Scientist: The target is a nuclear transport factor 2 family protein from Chromatiales: MADLEGKIADFLHDRQELLQCAGGQGHWQADSMEFDILETGERTVIIVIRFIEVMMDPDGQVDRCARMRLELDEFGEIVAARVC

The starting binder is a 126-residue nanobody: QVQLQESGGGLVQPGSSLRLSCAASGFTFDRYFMHWVRQAPGKGPEWVSIITPKGRTKNYATSVKGRFSISRDNPSKTLYLQMNSLRPEDSAVYYCARNKIDPESSINSASTEYYRGQGTQVTVSS

Backbone model:
């Protein structure tokens, strides 16, 4: 259980293109990404991700979020992610 | 009901410091980005600063960078803006703001609509 947040963080770090599922154009500040676990099931985890999109104007920044479903295999490894 | 209440403004001399507070209620404070914005008479709103839900990342408008510091205390549901080296051009009503999007809903959104309080007046005058 304590390892789940670390696995999620590593998965999201390795799959930064998934941030585009929250909208925007990929001008996001990756080190601003945070997530929360909303629900856990046997092989599913519902999370919300949040991050800053930089609008190419340093005086205009927008927060974005997306709700995602993560699917786990029998070994607890994340094998799929989708916006829900 | 989302509620935001700013306080800590006042009349000060140039070069002074002030610390603004924003008391939040009616939502899970530590799940939301918080912003400071300000509005001077006869001008549109000006974004000042943003802080991530856990407080790890902070960004500032170029006009205040190096002088202002945003922070939050999630247990007390309070947002702060430390304003140092105040200048007359910092005079404005200051608002804390939260995006209206509810991340616990099933709707993904790039909303630009924000909740804000009634504001707190900062006046910097010699």
């Amino acid at each position: 259980m304590a390892d789940l947040e670390g696995k999620i963080a590593d998965f999201l770090h390795d799959r930064q293109e998934l941030l585009q599922c929250a909208g925007g154009q990929g001008h996001w500040q990756a080190d601003s990404m945070e997530f929360d676990i909303l629900e856990t099931g046997e092989r599913t985890v519902i999370i919300v991700i949040r991050f800053i999109e930089v609008m190419m104007d340093p005086d205009g920044q927008v927060d974005r979020c997306a709700r995602m479903r993560l699917e786990l295999d029998e070994f607890g490894e994340i094998v799929a992610a989708r916006v829900c | 009901q989302v509620q935001l209440q700013e306080s800590g403004g006042g009349l000060v001399q140039p070069g002074s410091s002030l610390r603004l507070s924003c008391a939040a209620s009616g939502f899970t404070f530590d799940r939301y980005f918080m912003h400071w914005v300000r509005q001077a008479p006869g001008k549109g709103p000006e974004w000042v600063s943003i802080i991530t839900p856990k407080g790890r990342t902070k960004n500032y408008a170029t006009s205040v960078k190096g002088r202002f510091s945003i922070s939050r205390d999630n247990p007390s549901k309070t947002l702060y803006l430390q304003m140092n080296s105040l200048r007359p051009e910092d005079s404005a009503v200051y608002y804390c703001a939260r995006n209206k999007i509810d991340p616990e809903s099933s709707i993904n959104s790039a909303s630009t609509e924000y909740y804000r309080g009634q504001g707190t007046q900062v006046t910097v005058s010699s």

How does it sit on the target?

Colleague: Every structure and binding outcome here comes from computation rather than measurement. Numbering is sequential along each chain, with no antibody scheme.

The nanobody mainly covers the target's strands. In CDR1, F33 rests against target R50, F51, I52 and D63, while H35 hydrogen-bonds to that aspartate. In CDR2, T52, P53 and K54 gather around target E34, with K54 also reaching target D36. CDR3 brings N99 and Y114 to target D63, and P103 to target V48 and C65. Framework W47 lies against target D59 and Q61.

Scientist: How would N99S, in CDR3, change the binder's engagement with the target?

Colleague: It weakens predicted engagement. The asparagine sits against target D63, and with serine the binder cannot be placed reliably. The shorter side chain may fill this site poorly. The starting design remains the parent sequence, the best so far, on which the next round builds.

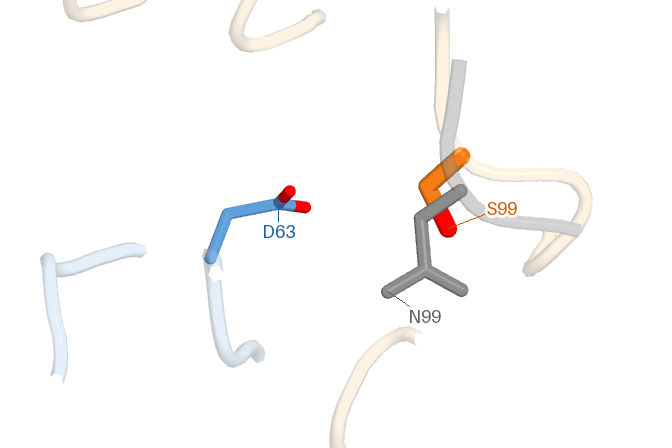
N99S is shown beside target D63, with the old side chain gray, the new one orange and the target blue. Only one of the repeated predictions is pictured each time, with dashes for its possible hydrogen bonds; only those that persist from model to model count as bonds in the text.

Scientist: Is the K54R variant, in CDR2, a stronger binder than the parent sequence or a weaker one?

Colleague: A stronger one, as modelled. Lysine forms a salt bridge with target D36, whereas arginine bridges to both E34 and D36 and keeps the backbone hydrogen bond to E34. Its broad guanidinium group probably suits the paired acids. Although binder N99 loses its packing against target D63, K54R is carried forward.

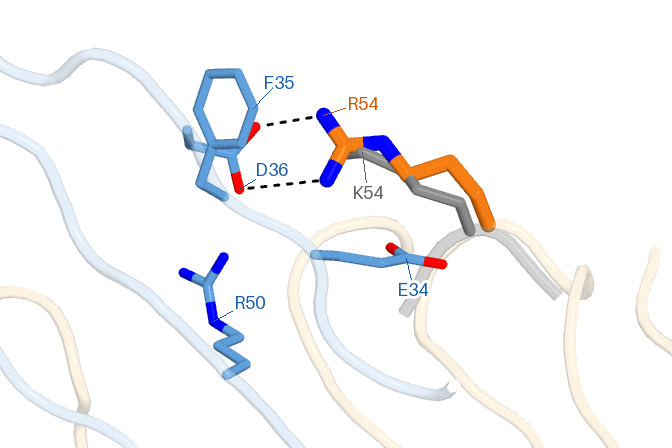
K54R is shown with target E34, F35, D36 and R50.

Scientist: Any binding penalty from P103L/Y114F, both in CDR3?

Colleague: Yes, a predicted penalty, so neither is kept. Leucine touches target R50 and C65, as proline does in this parent. Y114 only grazes target V62 and D63 here, and phenylalanine grazes D63. Elsewhere some packing is gained, but binder T62 loses its backbone hydrogen bond to target D59. Losing proline's rigidity or tyrosine's hydroxyl could matter, and this round cannot separate them.

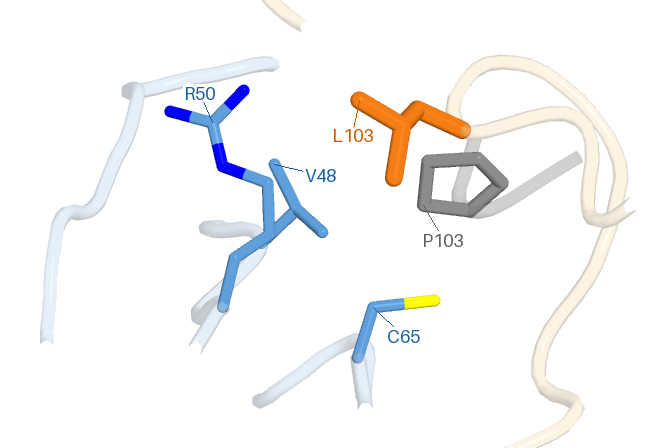
P103L is shown with target V48, R50 and C65.

Scientist: Does Y32F/F33V, in CDR1, bring about stronger binding than the parent sequence has?

Colleague: Yes, stronger binding is predicted, and both substitutions are carried forward. Y32 has no stable contact, while F32 lies against target R50, and aromatic rings generally pair well with arginine. V33 keeps target D63 but gives up R50, F51 and I52. Binder R54 also gains a hydrogen bond to the backbone of target F35. The benefit belongs to the pair, since neither appears alone.

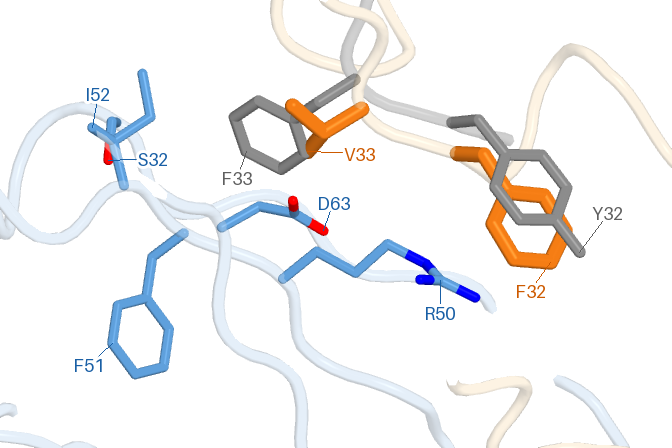
Y32F/F33V is shown with target S32, R50, F51, I52 and D63.

Scientist: Would you expect R31A/N99G, in CDR1 and CDR3, to loosen the binder's hold?

Colleague: Yes, the modelled hold loosens greatly, and the parent stays. Binder R31 lies against target D36 and makes a backbone hydrogen bond to target R50, while N99 again touches target D63. The variant has no dependable placement. Stripping both side chains may remove support, and glycine may make CDR3 too flexible.

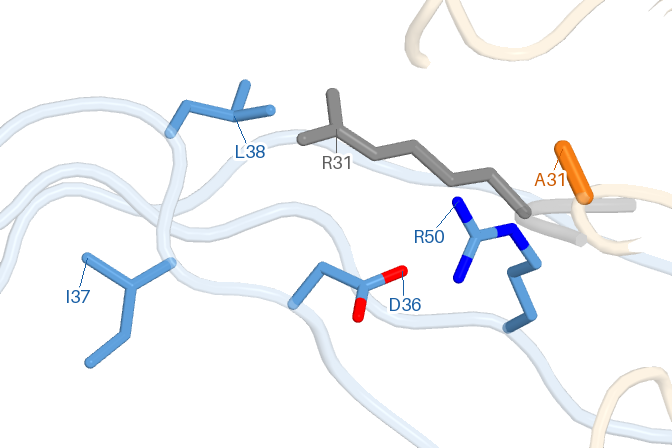
R31A is shown with target D36, I37, L38 and R50.

Scientist: What would P53R/N99E, in CDR2 and CDR3, do to engagement?

Colleague: Predicted engagement falls sharply, so the pair is dropped. In the parent, P53 rests on target E34 and N99 on target D63, but the variant's contacts are too uncertain to read. Glutamate beside an aspartate could be repelled, and arginine might disturb the CDR2 turn despite its complementary charge.

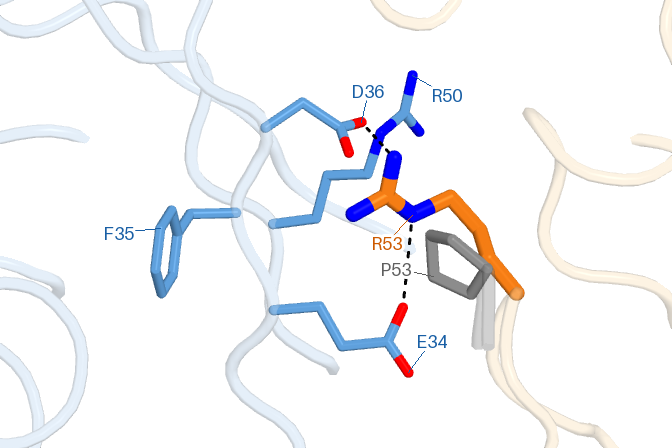
P53R is shown with target E34, F35, D36 and R50.

Scientist: Which better describes R54K/Y114F, stronger than the parent sequence or weaker?

Colleague: Weaker, by prediction, and it is not kept. Lysine preserves the hydrogen bonds to target E34 and F35 but loses the salt bridges to E34 and D36. Phenylalanine lacks the hydroxyl through which binder Y114 can bond to target D63, and only brushes it. Both losses plausibly count, and the earlier K54R round independently favors arginine.

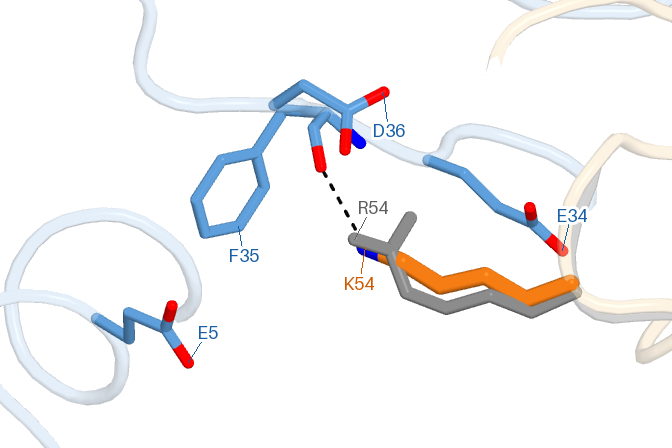
R54K is shown with target E5, E34, F35 and D36.

Scientist: Is there a binding cost to V33K/H35L, in CDR1?

Colleague: Yes, a large computed cost, leaving the parent in place. V33 touches target D63 and H35 hydrogen-bonds to it, whereas the variant finds no convincing pose. Leucine cannot make that bond, and lysine, though opposite in charge to the aspartate, may be costly to bury. Either could be responsible.

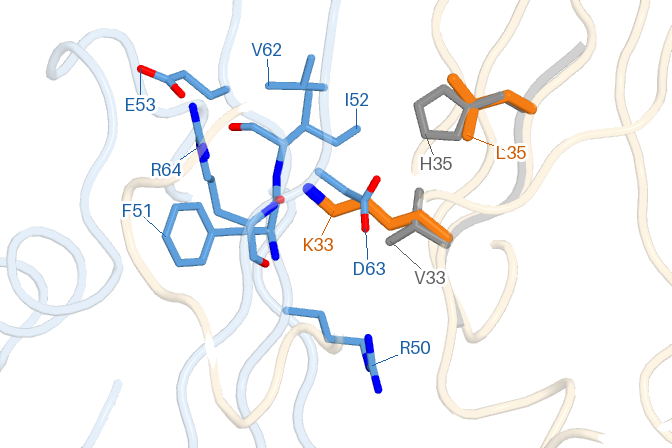
V33K/H35L is laid onto the parent's pose near target R50, I52, V62 and D63.

Scientist: Does T52V, in CDR2, produce stronger binding?

Colleague: No, predicted binding about matches the parent sequence, which keeps threonine. The similarly shaped valine still fits against target S32, E34 and I52 but loses the hydrogen bond to E34. Shape may matter more than the hydroxyl here, or new contacts may compensate, including a salt bridge from binder E104 to target R50.

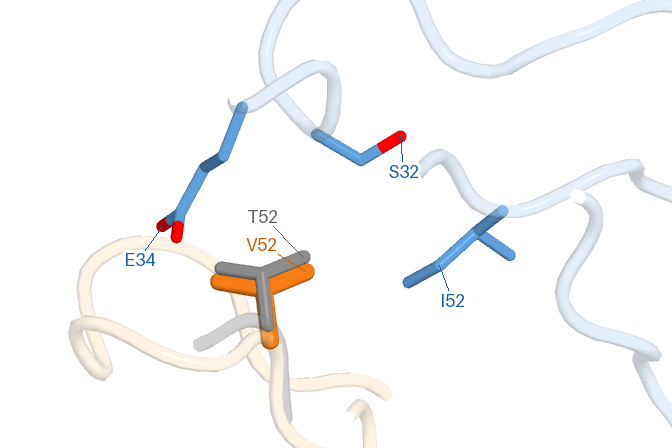
T52V is shown with target S32, E34 and I52.

Scientist: Would Y114N, in CDR3, loosen the hold on the target?

Colleague: Yes, it is expected to loosen, so tyrosine stays. Its hydrogen bond to target D63 disappears, asparagine makes no lasting contact, and binder N99 also loses its packing there. Asparagine can donate hydrogen bonds, but it is probably too short to reach from this position.

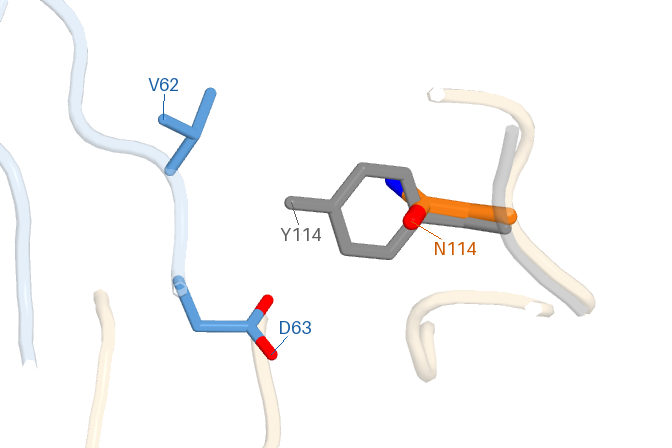
Y114N is shown with target V62 and D63.

Scientist: How would N99F change engagement?

Colleague: It greatly weakens modelled engagement and is set aside. Asparagine fits against target D63, while phenylalanine leaves the binder without a reliable pose. A bulky nonpolar ring may crowd the aspartate. Since serine also fares worse, the position seems to need a particular size as well as polarity.

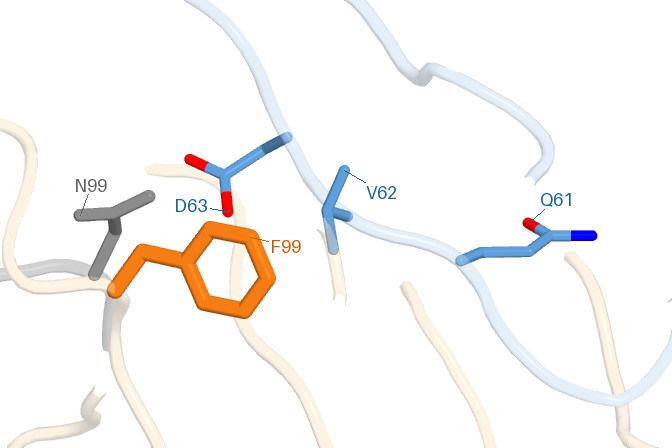
N99F is laid onto the parent's pose near target Q61, V62 and D63.

Scientist: Is F32L/G55S, in CDR1 and CDR2, a stronger or a weaker binder than the parent sequence?

Colleague: A weaker one in the predictions, so neither is adopted. F32 lies against target R50, which leucine scarcely reaches. Position 55 only skims target E34 with either residue. Binder P53 and P103 also lose packing, although CDR3 gains backbone hydrogen bonds. The missing ring is a plausible cause, but replacing glycine could also strain the CDR2 turn.

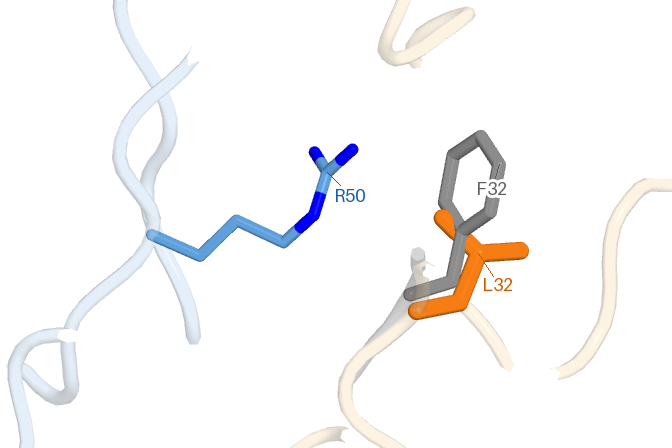
F32L is shown with target R50.

Scientist: Any penalty from H35E/T52N, in those same loops?

Colleague: Yes, a heavy predicted penalty, and the parent stands. H35 hydrogen-bonds to target D63 and T52 to target E34, but the variant yields no trustworthy arrangement. Glutamate would put negative charge beside the aspartate, which suggests repulsion, though asparagine at 52 may contribute too.

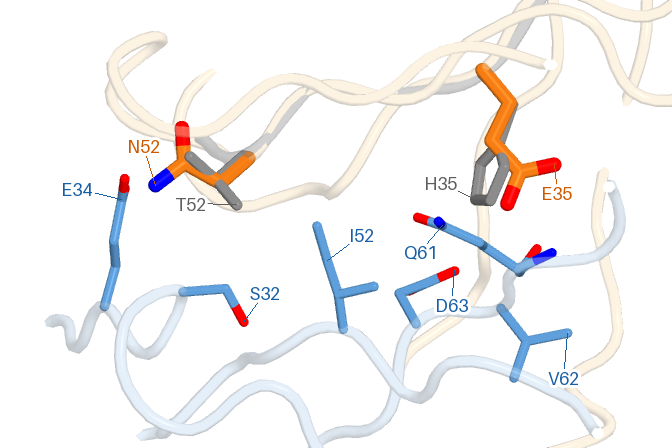
H35E/T52N is laid onto the parent's pose near target S32, E34, I52 and D63.

Scientist: Does V33F/P53A, in CDR1 and CDR2, bring about stronger binding?

Colleague: Yes, computed binding strengthens, and this becomes the parent sequence. Valine touches only target D63, while the restored phenylalanine spreads across target E34, R50, F51, I52 and D63. A53 trades proline's packing for a backbone hydrogen bond to target E34, plausibly because alanine has the amide hydrogen that proline lacks. Binder N99 and Y114 also gain hydrogen bonds to the backbone of target D63. Each substitution's share is unresolved.

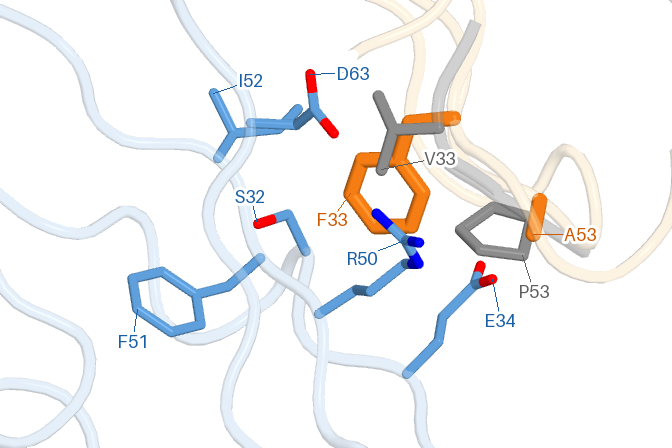
V33F/P53A is shown with target E34, R50, F51, I52 and D63.

Scientist: Would you expect E104D, in CDR3, to loosen the hold?

Colleague: No, the predicted hold is about unchanged, and glutamate stays. The shorter aspartate loses contact with target L38 but keeps the backbone hydrogen bond to target R67. That suggests the extra side-chain reach adds little.

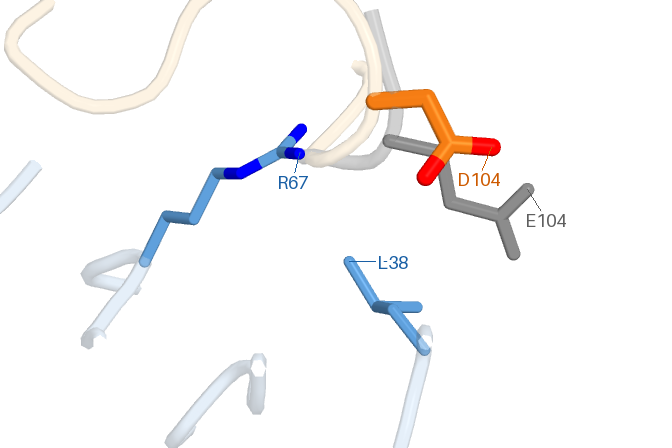
E104D is shown with target L38 and R67.

Scientist: How would I101L, also in CDR3, affect engagement?

Colleague: It leaves modelled engagement essentially unchanged, so the parent retains isoleucine. Both residues rest against target C65. They share size and hydrophobicity, and this contact apparently tolerates the different branching.

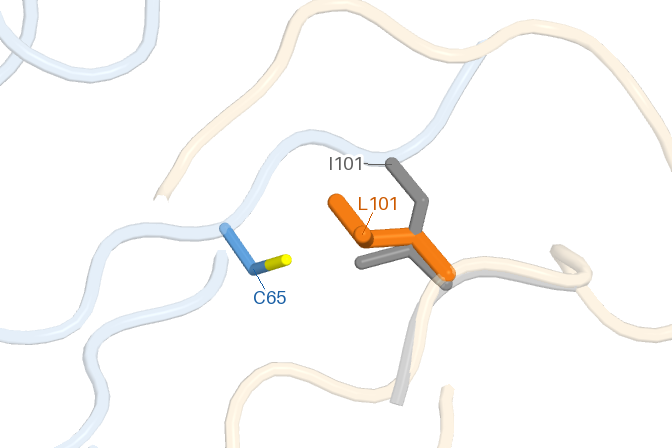
I101L is shown with target C65.

Scientist: Which design comes out best overall?

Colleague: The one from the V33F/P53A round: QVQLQESGGGLVQPGSSLRLSCAASGFTFDRFFMHWVRQAPGKGPEWVSIITARGRTKNYATSVKGRFSISRDNPSKTLYLQMNSLRPEDSAVYYCARNKIDPESSINSASTEYYRGQGTQVTVSS

It differs from the start by Y32F/P53A/K54R, with position 33 back at phenylalanine. Its predicted binding is far better than the starting design's, and confidence in its modelled interface is moderate.

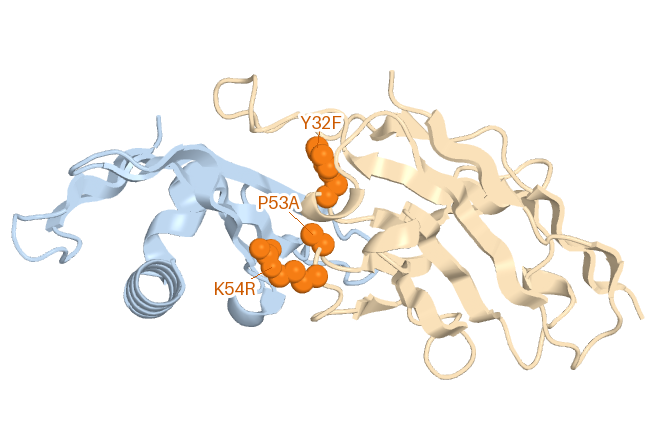
The whole final complex shows the target in pale blue and the binder in pale orange, with the Y32F/P53A/K54R side chains as orange spheres.

Scientist: So what does this target want from a binder?

Colleague: The predictions favor well-fitted polar partners around target D63: binder H35, N99 and Y114. Single substitutions support asparagine at 99 and tyrosine at 114, while the case for histidine rests on its hydrogen bond and on paired changes. At target E34 and D36, they favor arginine at binder position 54, which can bridge both acids.

Between those sites, the best design lays F33 across target R50, F51 and I52, with A53 offering a backbone bond to target E34. Those residues and F32 are supported only in combinations, and F32 has no steady contact in the final model. Similar side chains are tolerated at binder positions 52, 101 and 104.

The predictions argue against shrinking or enlarging binder N99, shortening Y114, or returning R54 to lysine. Less directly, they also caution against putting an acidic or nonpolar side chain at binder position 35 or 99, facing target D63.